Target sequence, the transcriptional regulator MraZ from a Chloroflexota bacterium: MFTGEYEHRVDPQGRVAMPARFREAFKGGVVLNKGYDPCIVAFPPSAWQEFSRGVAALSMNLARARRLRRITFGGAFEQELDRQGRVLLPQALRRYAAVEEQVVIVGAGEYLEVWDALRWQEELARIEETASRMAESVEERKE

Starting sequence, a minibinder of 63 residues: MNKEKLKELAEENKPLLKRVVRESGGKPSERLTRIIRSLYTRKYKSSPPITKEDIAIVFSLIQ

In silico complex, binder last:
Amino acid sequence: MFTGEYEHRVDPQGRVAMPARFREAFKGGVVLNKGYDPCIVAFPPSAWQEFSRGVAALSMNLARARRLRRITFGGAFEQELDRQGRVLLPQALRRYAAVEEQVVIVGAGEYLEVWDALRWQEELARIEETASRMAESVEERKE
Amino acid sequence: MNKEKLKELAEENKPLLKRVVRESGGKPSERLTRIIRSLYTRKYKSSPPITKEDIAIVFSLIQ
Repeated sequence: MFTGEYEHRVDPQGRVAMPARFREAFKGGVVLNKGYDPCIVAFPPSAWQEFSRGVAALSMNLARARRLRRITFGGAFEQELDRQGRVLLPQALRRYAAVEEQVVIVGAGEYLEVWDALRWQEELARIEETASRMAESVEERKE
Repeated sequence: MNKEKLKELAEENKPLLKRVVRESGGKPSERLTRIIRSLYTRKYKSSPPITKEDIAIVFSLIQ
């Protein structure tokens, strides 16, 4: 299970260091793709196999299933960590996620999310606002 | 917000705050307000009201 937030920088070539505690899980490869939110997702091989199997099992008769397959498989970048534990973030994915230089790598259970630092701060703000609204709802029910 | 904490926050997060302003056309925005509130709450573990004066202080410090 991947957990925590890790601040990193993207180098001029587009590489980012994998947090050291996660590198063993990615020694067999890193599959990068577009997240459903504007971030980059990074799968270790076993998590990619499980995720992609679920997509591949969808009926080819459904137009939305065929589109999801195209995004999932056609949008995937198979990468490897280099000797220094870094992975290349393809330019297409950096554009999608609005990545400039600073990123936050976020543990999301079975996979990682790579967020532009500004976009991550905005996501945290949204989470905080949502949590505040939920707390207010609970207090109203108790009264 | 406490003015001394606000100045500290602005200095520590200057590149991020400048970027928010740049993306908002060079002027204060609701995005800036939301980010300042979130950063302040996380660092100081309190959520005092944020005023137009507070925004103006931060905006001037990051120019």

The site on MraZ centers on a helical stretch from Ala117 to Glu129, where nonpolar Leu118 and polar Gln121 lie among charged side chains. Beside it are Asp116, on a strand, and a loop carrying Ala98 and Glu100. The binder faces this surface with its first two helices.

Every structure and change in binding described here comes from computer prediction, with no laboratory measurement. Each mutant is made from and compared with the parent sequence, meaning the best design up to that point.

## Tyrosine at position 31

What does R31Y do in the binder's second helix?

Result: R31Y is predicted to be neutral. Arg31 forms a salt bridge with the target's Glu122 but sits near the positive Arg119. Tyrosine hydrogen bonds to Glu122 and rests against the target's Leu118, so the gains and losses may cancel. The parent sequence keeps Arg31.

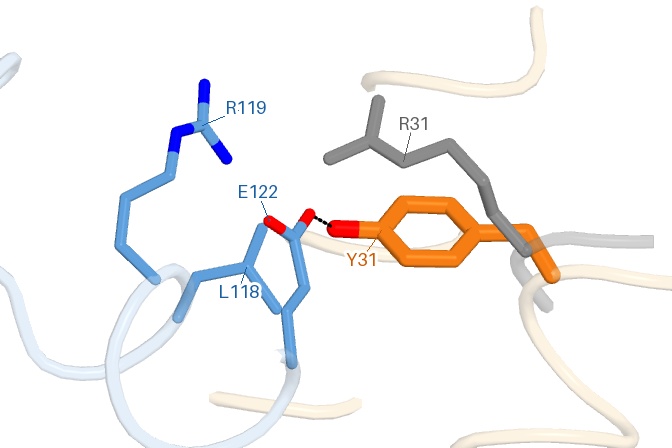
R31Y, with the old side chain in gray, the new one in orange, and target residues Leu118, Arg119 and Glu122 in blue. The close-ups each come from a single predicted structure, whose polar contacts are dashed; only those that persist from model to model count as bonds in the text.

## Valine at position 35

How does I35V, also in the second helix, fare?

Result: Predicted affinity is lower. Ile35 fits against the target's Leu118, Gln121 and Glu122, whereas the mutant cannot be placed reliably. Valine is one carbon smaller and probably fills this space less well, so Ile35 stays.

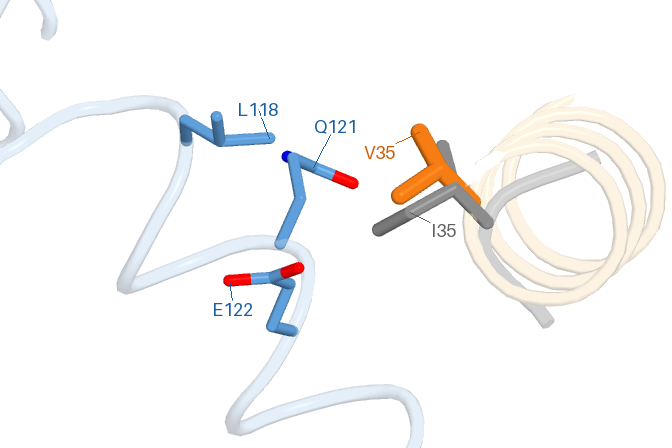
I35V beside target residues Leu118, Gln121 and Glu122.

## Glutamine at position 16

What follows from L16Q in the first helix?

Result: The predicted effect is negative. Leu16 lies against the target's Ala117, Leu118 and Gln121, and with glutamine the binding arrangement becomes uncertain. A polar amide is likely a poor cover for this largely nonpolar patch. The mutation is dropped.

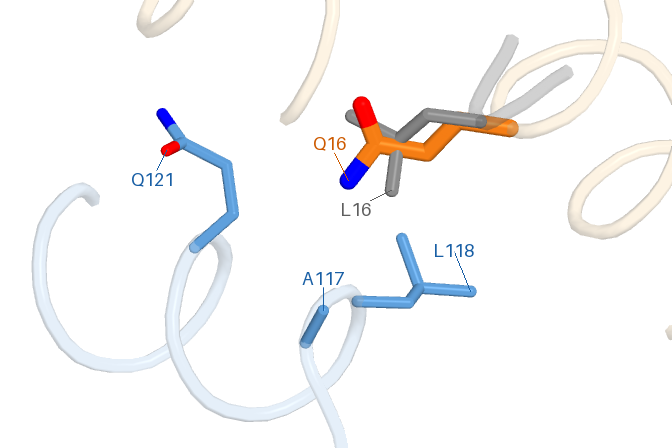
L16Q with target residues Ala117, Leu118 and Gln121.

## Positions 23 and 35 together

What happens with E23R+I35V, one mutation in each helix?

Result: This mutant scores far below the parent sequence. The binder's Glu23 pairs with the target's Arg119, though it also lies near the negative Glu100. No dependable complex emerges for the mutant. Arginine may repel Arg119, adding to the cost already seen for I35V, but E23R is not tested alone. Neither mutation is kept.

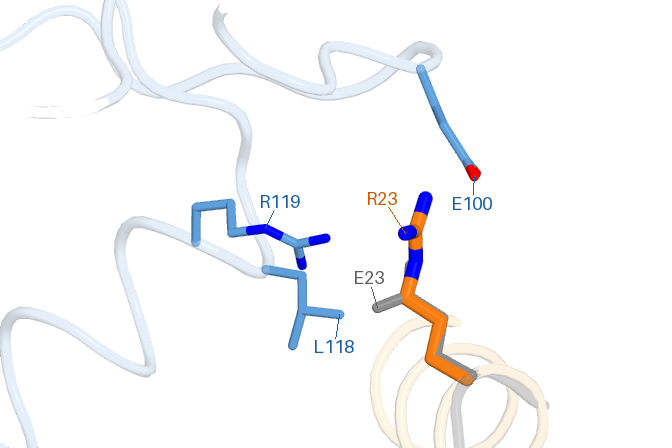
E23R laid onto the parent sequence's pose, with target residues Glu100, Leu118 and Arg119.

## Histidine at position 19

How does R19H in the first helix affect the design?

Result: Predicted affinity decreases sharply. Arg19 forms salt bridges with the target's Glu100 and Asp116, hydrogen bonds to the backbone of Ala98 and leans on Leu118, despite the like charge of Arg119 nearby. The histidine mutant has no clear placement and is discarded. Shorter and mostly uncharged, histidine probably cannot sustain this network.

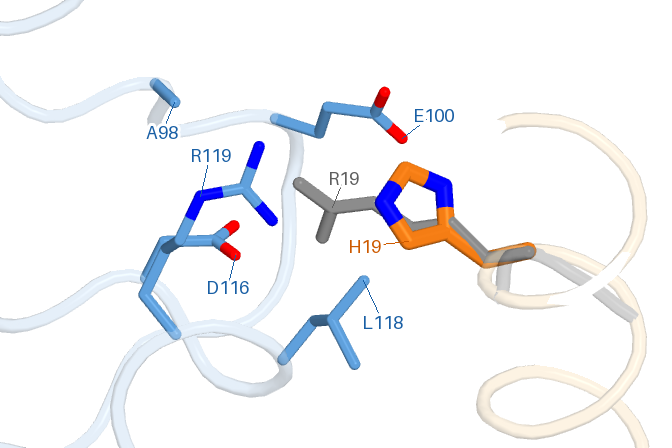
R19H laid onto the parent sequence's pose, with target residues Ala98, Glu100, Asp116, Leu118 and Arg119.

## Leucine at position 19

What about a nonpolar side chain there, with R19L?

Result: R19L is predicted to be strongly deleterious, and the binder's position on MraZ is left unresolved. Leucine could in principle touch the target's Leu118, but it offers no charge to Asp116 or Glu100 and no side-chain hydrogen bond to Ala98. This suggests that packing alone is insufficient here, and the parent sequence is unchanged.

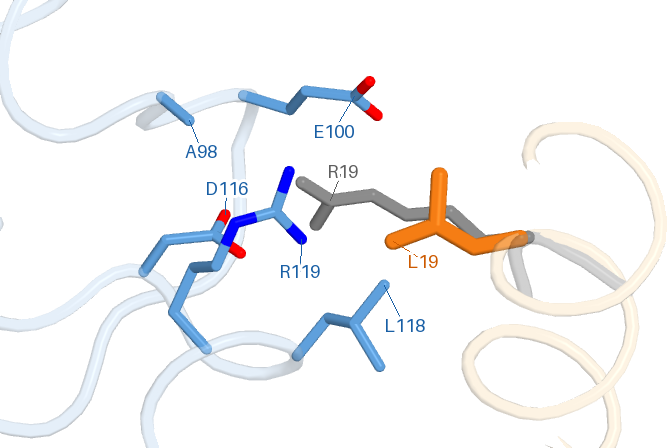
R19L overlaid on the parent sequence's pose, among target residues Ala98, Glu100, Asp116, Leu118 and Arg119.

## Valine at position 42

What is the effect of R42V in the second helix?

Result: The mutant scores below the parent sequence. Arg42 hydrogen bonds to the target's Gln121 and lies along Leu124. With valine, no trustworthy arrangement is found, plausibly because a short, nonpolar side chain has neither the reach nor the hydrogen bond donor. Arg42 remains.

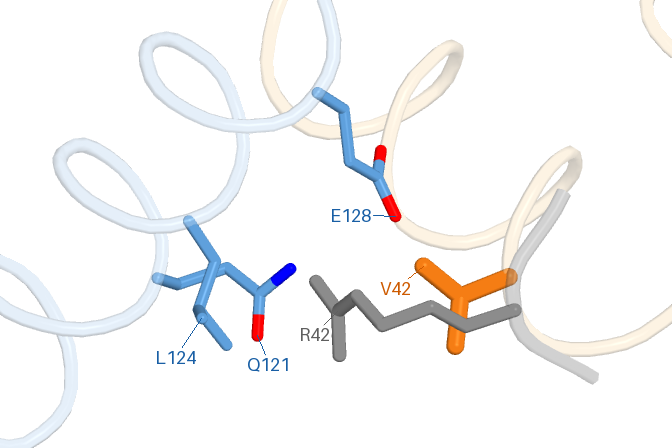
R42V near target residues Gln121, Leu124 and Glu128.

## Methionine at position 16

How does L16M compare with the parent sequence?

Result: Predicted affinity is about the same. Methionine covers the target's Ala117, Leu118 and Gln121 as leucine does. The binder's Ser38 and Leu39 pick up contacts with Gln121 and its Arg31 settles against Glu122, while its Glu23 loses the salt bridge to Arg119. Alongside L16Q, this suggests that nonpolar character matters more here than exact shape. L16M is not carried forward.

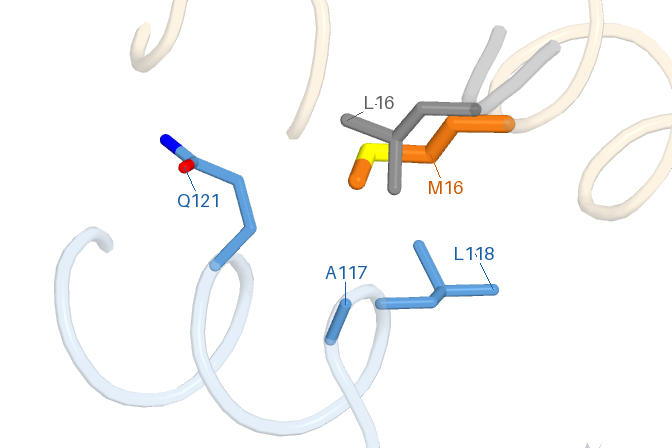
L16M against target residues Ala117, Leu118 and Gln121.

## Leucine at position 20

What comes of V20L in the first helix?

Result: Predicted affinity increases, and this mutant becomes the parent sequence. Valine and leucine both touch the target's Leu118, so no new partner accounts for the gain. The longer leucine may simply cover that nonpolar side chain more snugly.

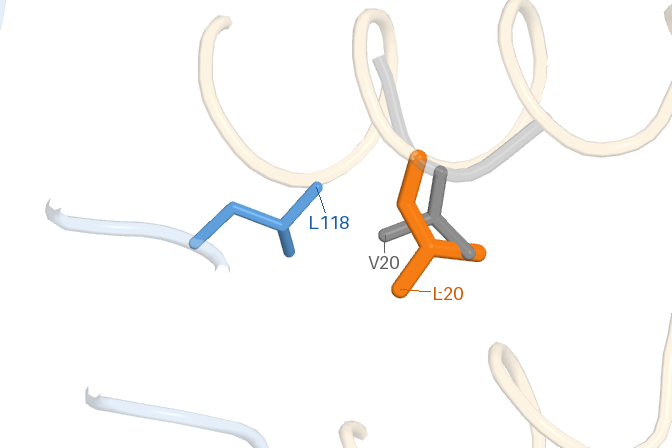
V20L next to target residue Leu118.

## Positions 19 and 22 together

What does R19D+R22K do in the first helix?

Result: The predicted effect is strongly negative. In the parent sequence both arginines pair with the target's Glu100, and Arg19 also pairs with Asp116. The mutant yields no convincing complex. Repulsion between Asp19 and those acidic residues is a likely cause, although this mutant cannot separate the two mutations. The pair is set aside.

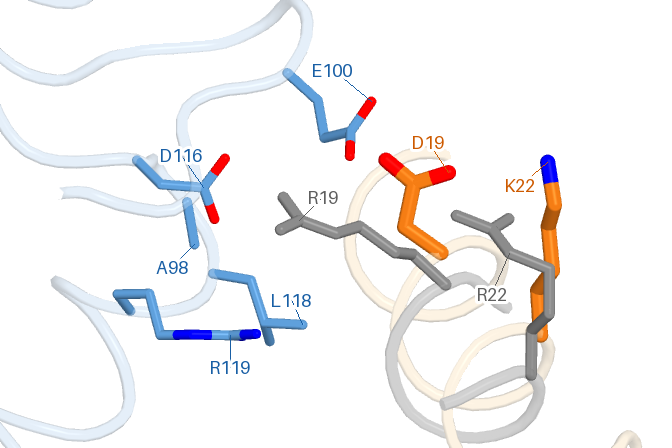
R19D+R22K with target residues Ala98, Glu100, Asp116, Leu118 and Arg119.

## Asparagine at position 41

How does the design respond to T41N in the second helix?

Result: Predicted affinity decreases, so Thr41 is retained. Neither threonine nor asparagine touches the target consistently, and the contacts do not explain the loss.

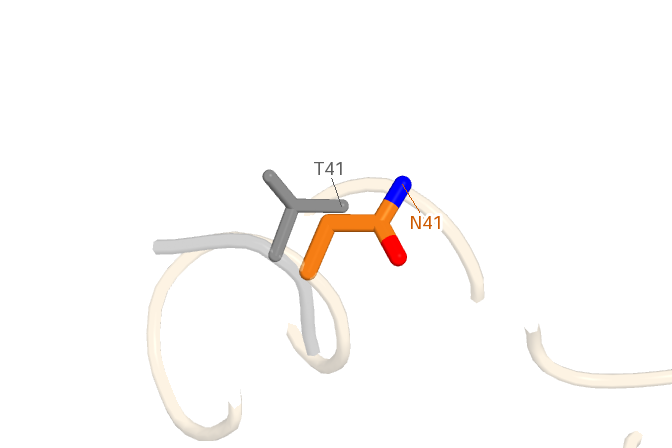
T41N, with no target residue close enough to be drawn.

## Lysine at position 22

What does R22K do on its own?

Result: It scores level with the parent sequence and is not adopted. The salt bridge from Arg22 to the target's Glu100 disappears, and lysine finds no lasting partner. That bridge therefore seems dispensable, which points to R19D as the main liability in R19D+R22K.

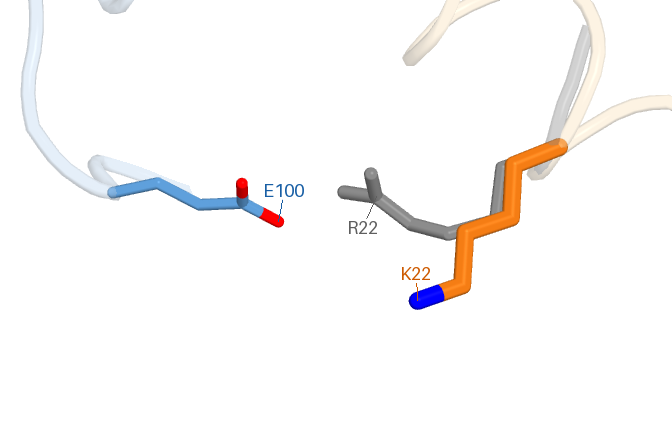
R22K beside target residue Glu100.

## Tyrosine at position 19

What happens when R19Y introduces an aromatic ring?

Result: Predicted affinity is much lower, and the mutation is rejected. Where arginine links the target's Ala98, Glu100 and Asp116, tyrosine leaves the binding mode undefined. The ring is bulky and, like histidine, leucine and aspartate, lacks the steady positive charge that this acidic spot appears to need.

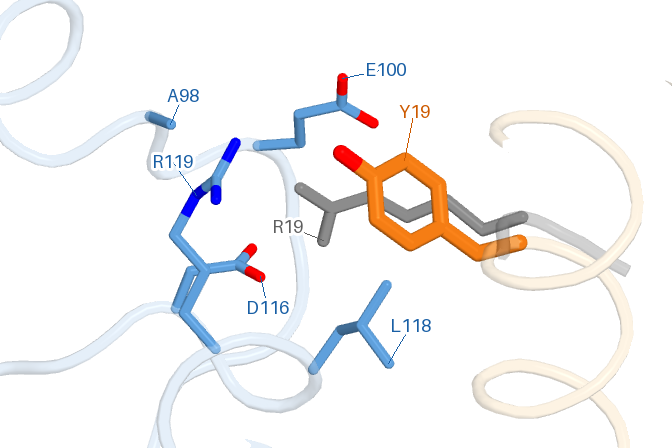
R19Y among target residues Ala98, Glu100, Asp116, Leu118 and Arg119.

## Lysine at position 19

How does R19K fare at the same position?

Result: R19K is predicted to be beneficial and joins V20L in the parent sequence. Lysine keeps the hydrogen bond to the target's Ala98 backbone, the salt bridge with Asp116 and the packing against Glu100 and Leu118. It gives up the Glu100 salt bridge but no longer crowds the positive Arg119. Elsewhere, the binder's Leu16 regains contact with Ala117, and its Leu39 meets Gln121. Lysine may thus supply the needed charge with less repulsion.

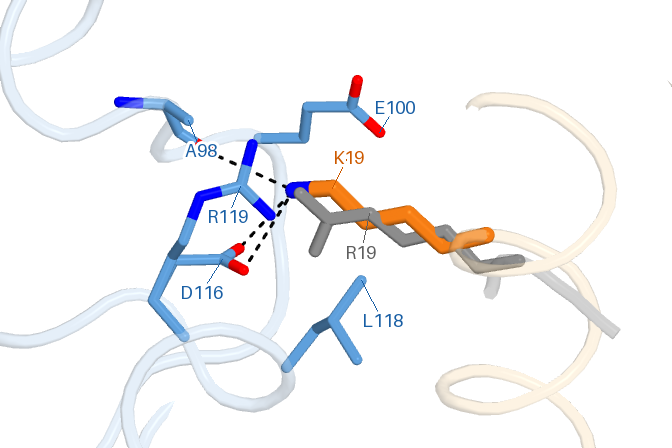
R19K with target residues Ala98, Glu100, Asp116, Leu118 and Arg119.

## Positions 16 and 47 together

What is the effect of L16I+S47R, in the first helix and a loop?

Result: Predicted affinity is higher, and both mutations enter the parent sequence. Ile16 meets the same target residues as leucine: Ala117, Leu118 and Gln121. Position 47 has no persistent contact before or after, and the binder's Ile35 loses touch with Glu122. These contacts offer no clear reason for the gain, and neither mutation can be credited alone.

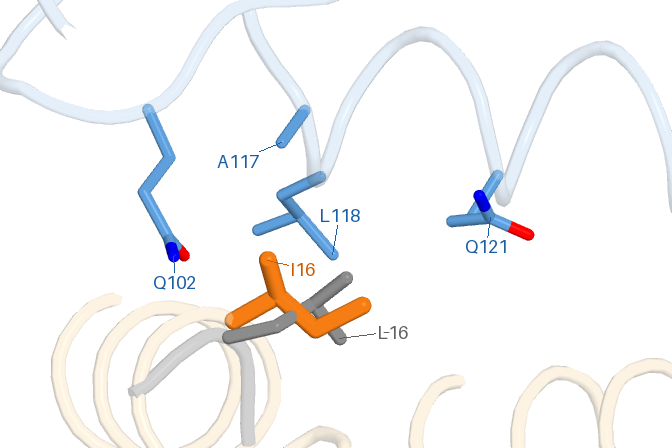
L16I with target residues Gln102, Ala117, Leu118 and Gln121.

## Lysine at position 42

What does R42K change in the second helix?

Result: The mutation is predicted to be deleterious. By now Arg42 forms a salt bridge with the target's Glu128 as well as contacting Gln121 and Leu124. Lysine only grazes the target's Glu5, Gln121 and Leu124. Taken with R42V, this suggests a need for arginine's reach and broad hydrogen bonding group, beyond charge alone. Arg42 is kept.

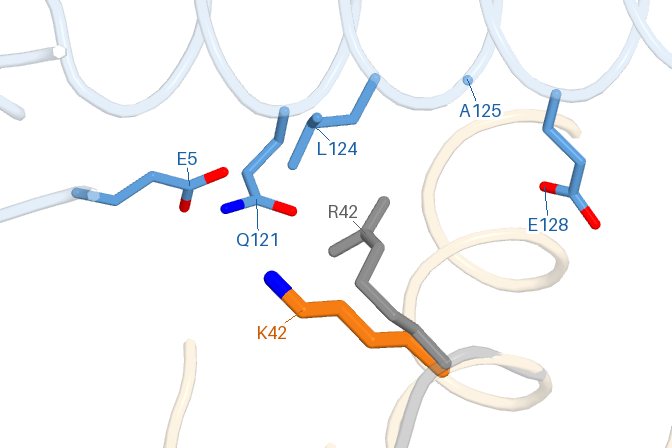
R42K with target residues Glu5, Gln121, Leu124, Ala125 and Glu128.

## Asparagine at position 23

What follows from E23N in the first helix?

Result: Predicted affinity decreases greatly, so Glu23 stays. The salt bridge to the target's Arg119 gives way to a faint contact with Leu118, and the binder's Ile16 parts from Gln121. Its Lys19 gains a bridge to Glu100 and its Arg31 is no longer close to Arg119, but these shifts apparently do not compensate. Both this mutant and E23R+I35V fit a preference for negative charge here.

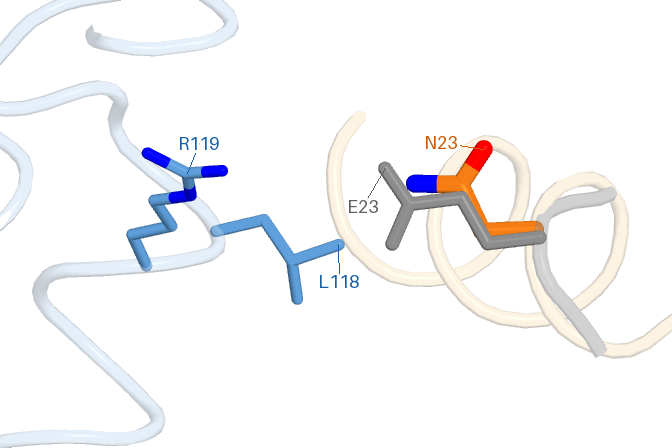
E23N near target residues Leu118 and Arg119.

## Lysine at position 34

How does R34K in the second helix compare?

Result: The predicted effect is neutral. Arg34 lies against the target's Ala125 and forms a salt bridge with Glu129, while lysine holds neither contact. These interactions at the edge of the site probably contribute little. The parent sequence keeps Arg34.

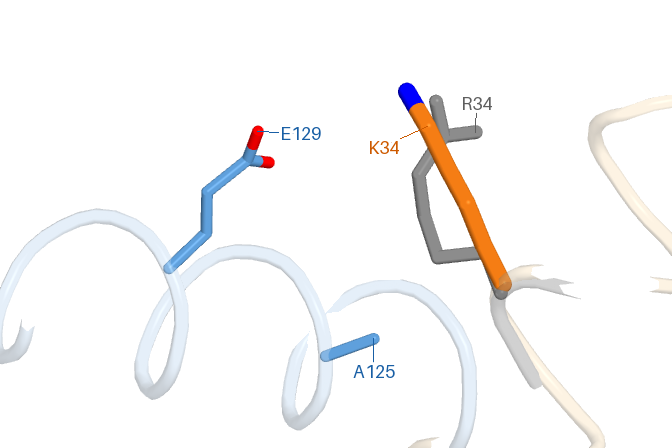
R34K beside target residues Ala125 and Glu129.

## What MraZ wants from a binder

The best design carries L16I+R19K+V20L+S47R. Its predicted affinity is far higher than that of the starting design, and its interface is modelled with confidence.

Final sequence: MNKEKLKELAEENKPILKKLVRESGGKPSERLTRIIRSLYTRKYKSRPPITKEDIAIVFSLIQ

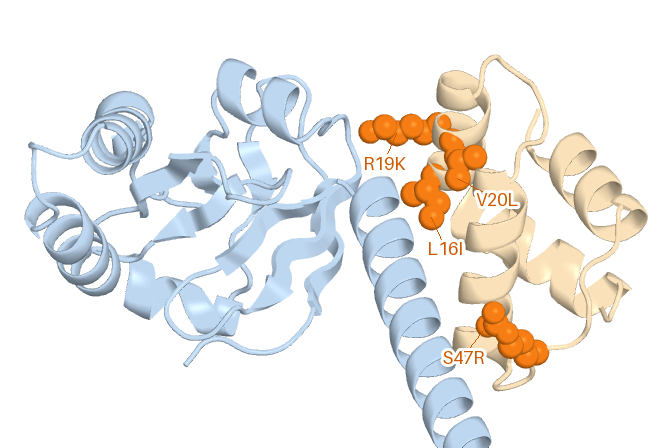
The whole final complex, with the target in pale blue, the binder in pale orange, and side chains that differ from the start as orange spheres.

The predictions favor a nonpolar center over the target's Ala117, Leu118 and Gln121. On the binder, that means isoleucine, leucine or methionine at position 16, leucine over valine at 20, and isoleucine over valine at 35.

Around this center they favor specific charged residues on the binder: Lys19 for the target's Asp116 and Ala98 backbone, Glu23 for Arg119, and Arg42 for Gln121, Leu124 and Glu128. The salt bridges from binder positions 22, 31 and 34 appear less important, since each can be lost individually with little predicted change.

The changes to avoid, by these predictions, are a polar amide at 16, a smaller side chain at 35, asparagine at 41, valine or lysine at 42 and, above all, loss of the positive charge at 19 or the negative charge at 23.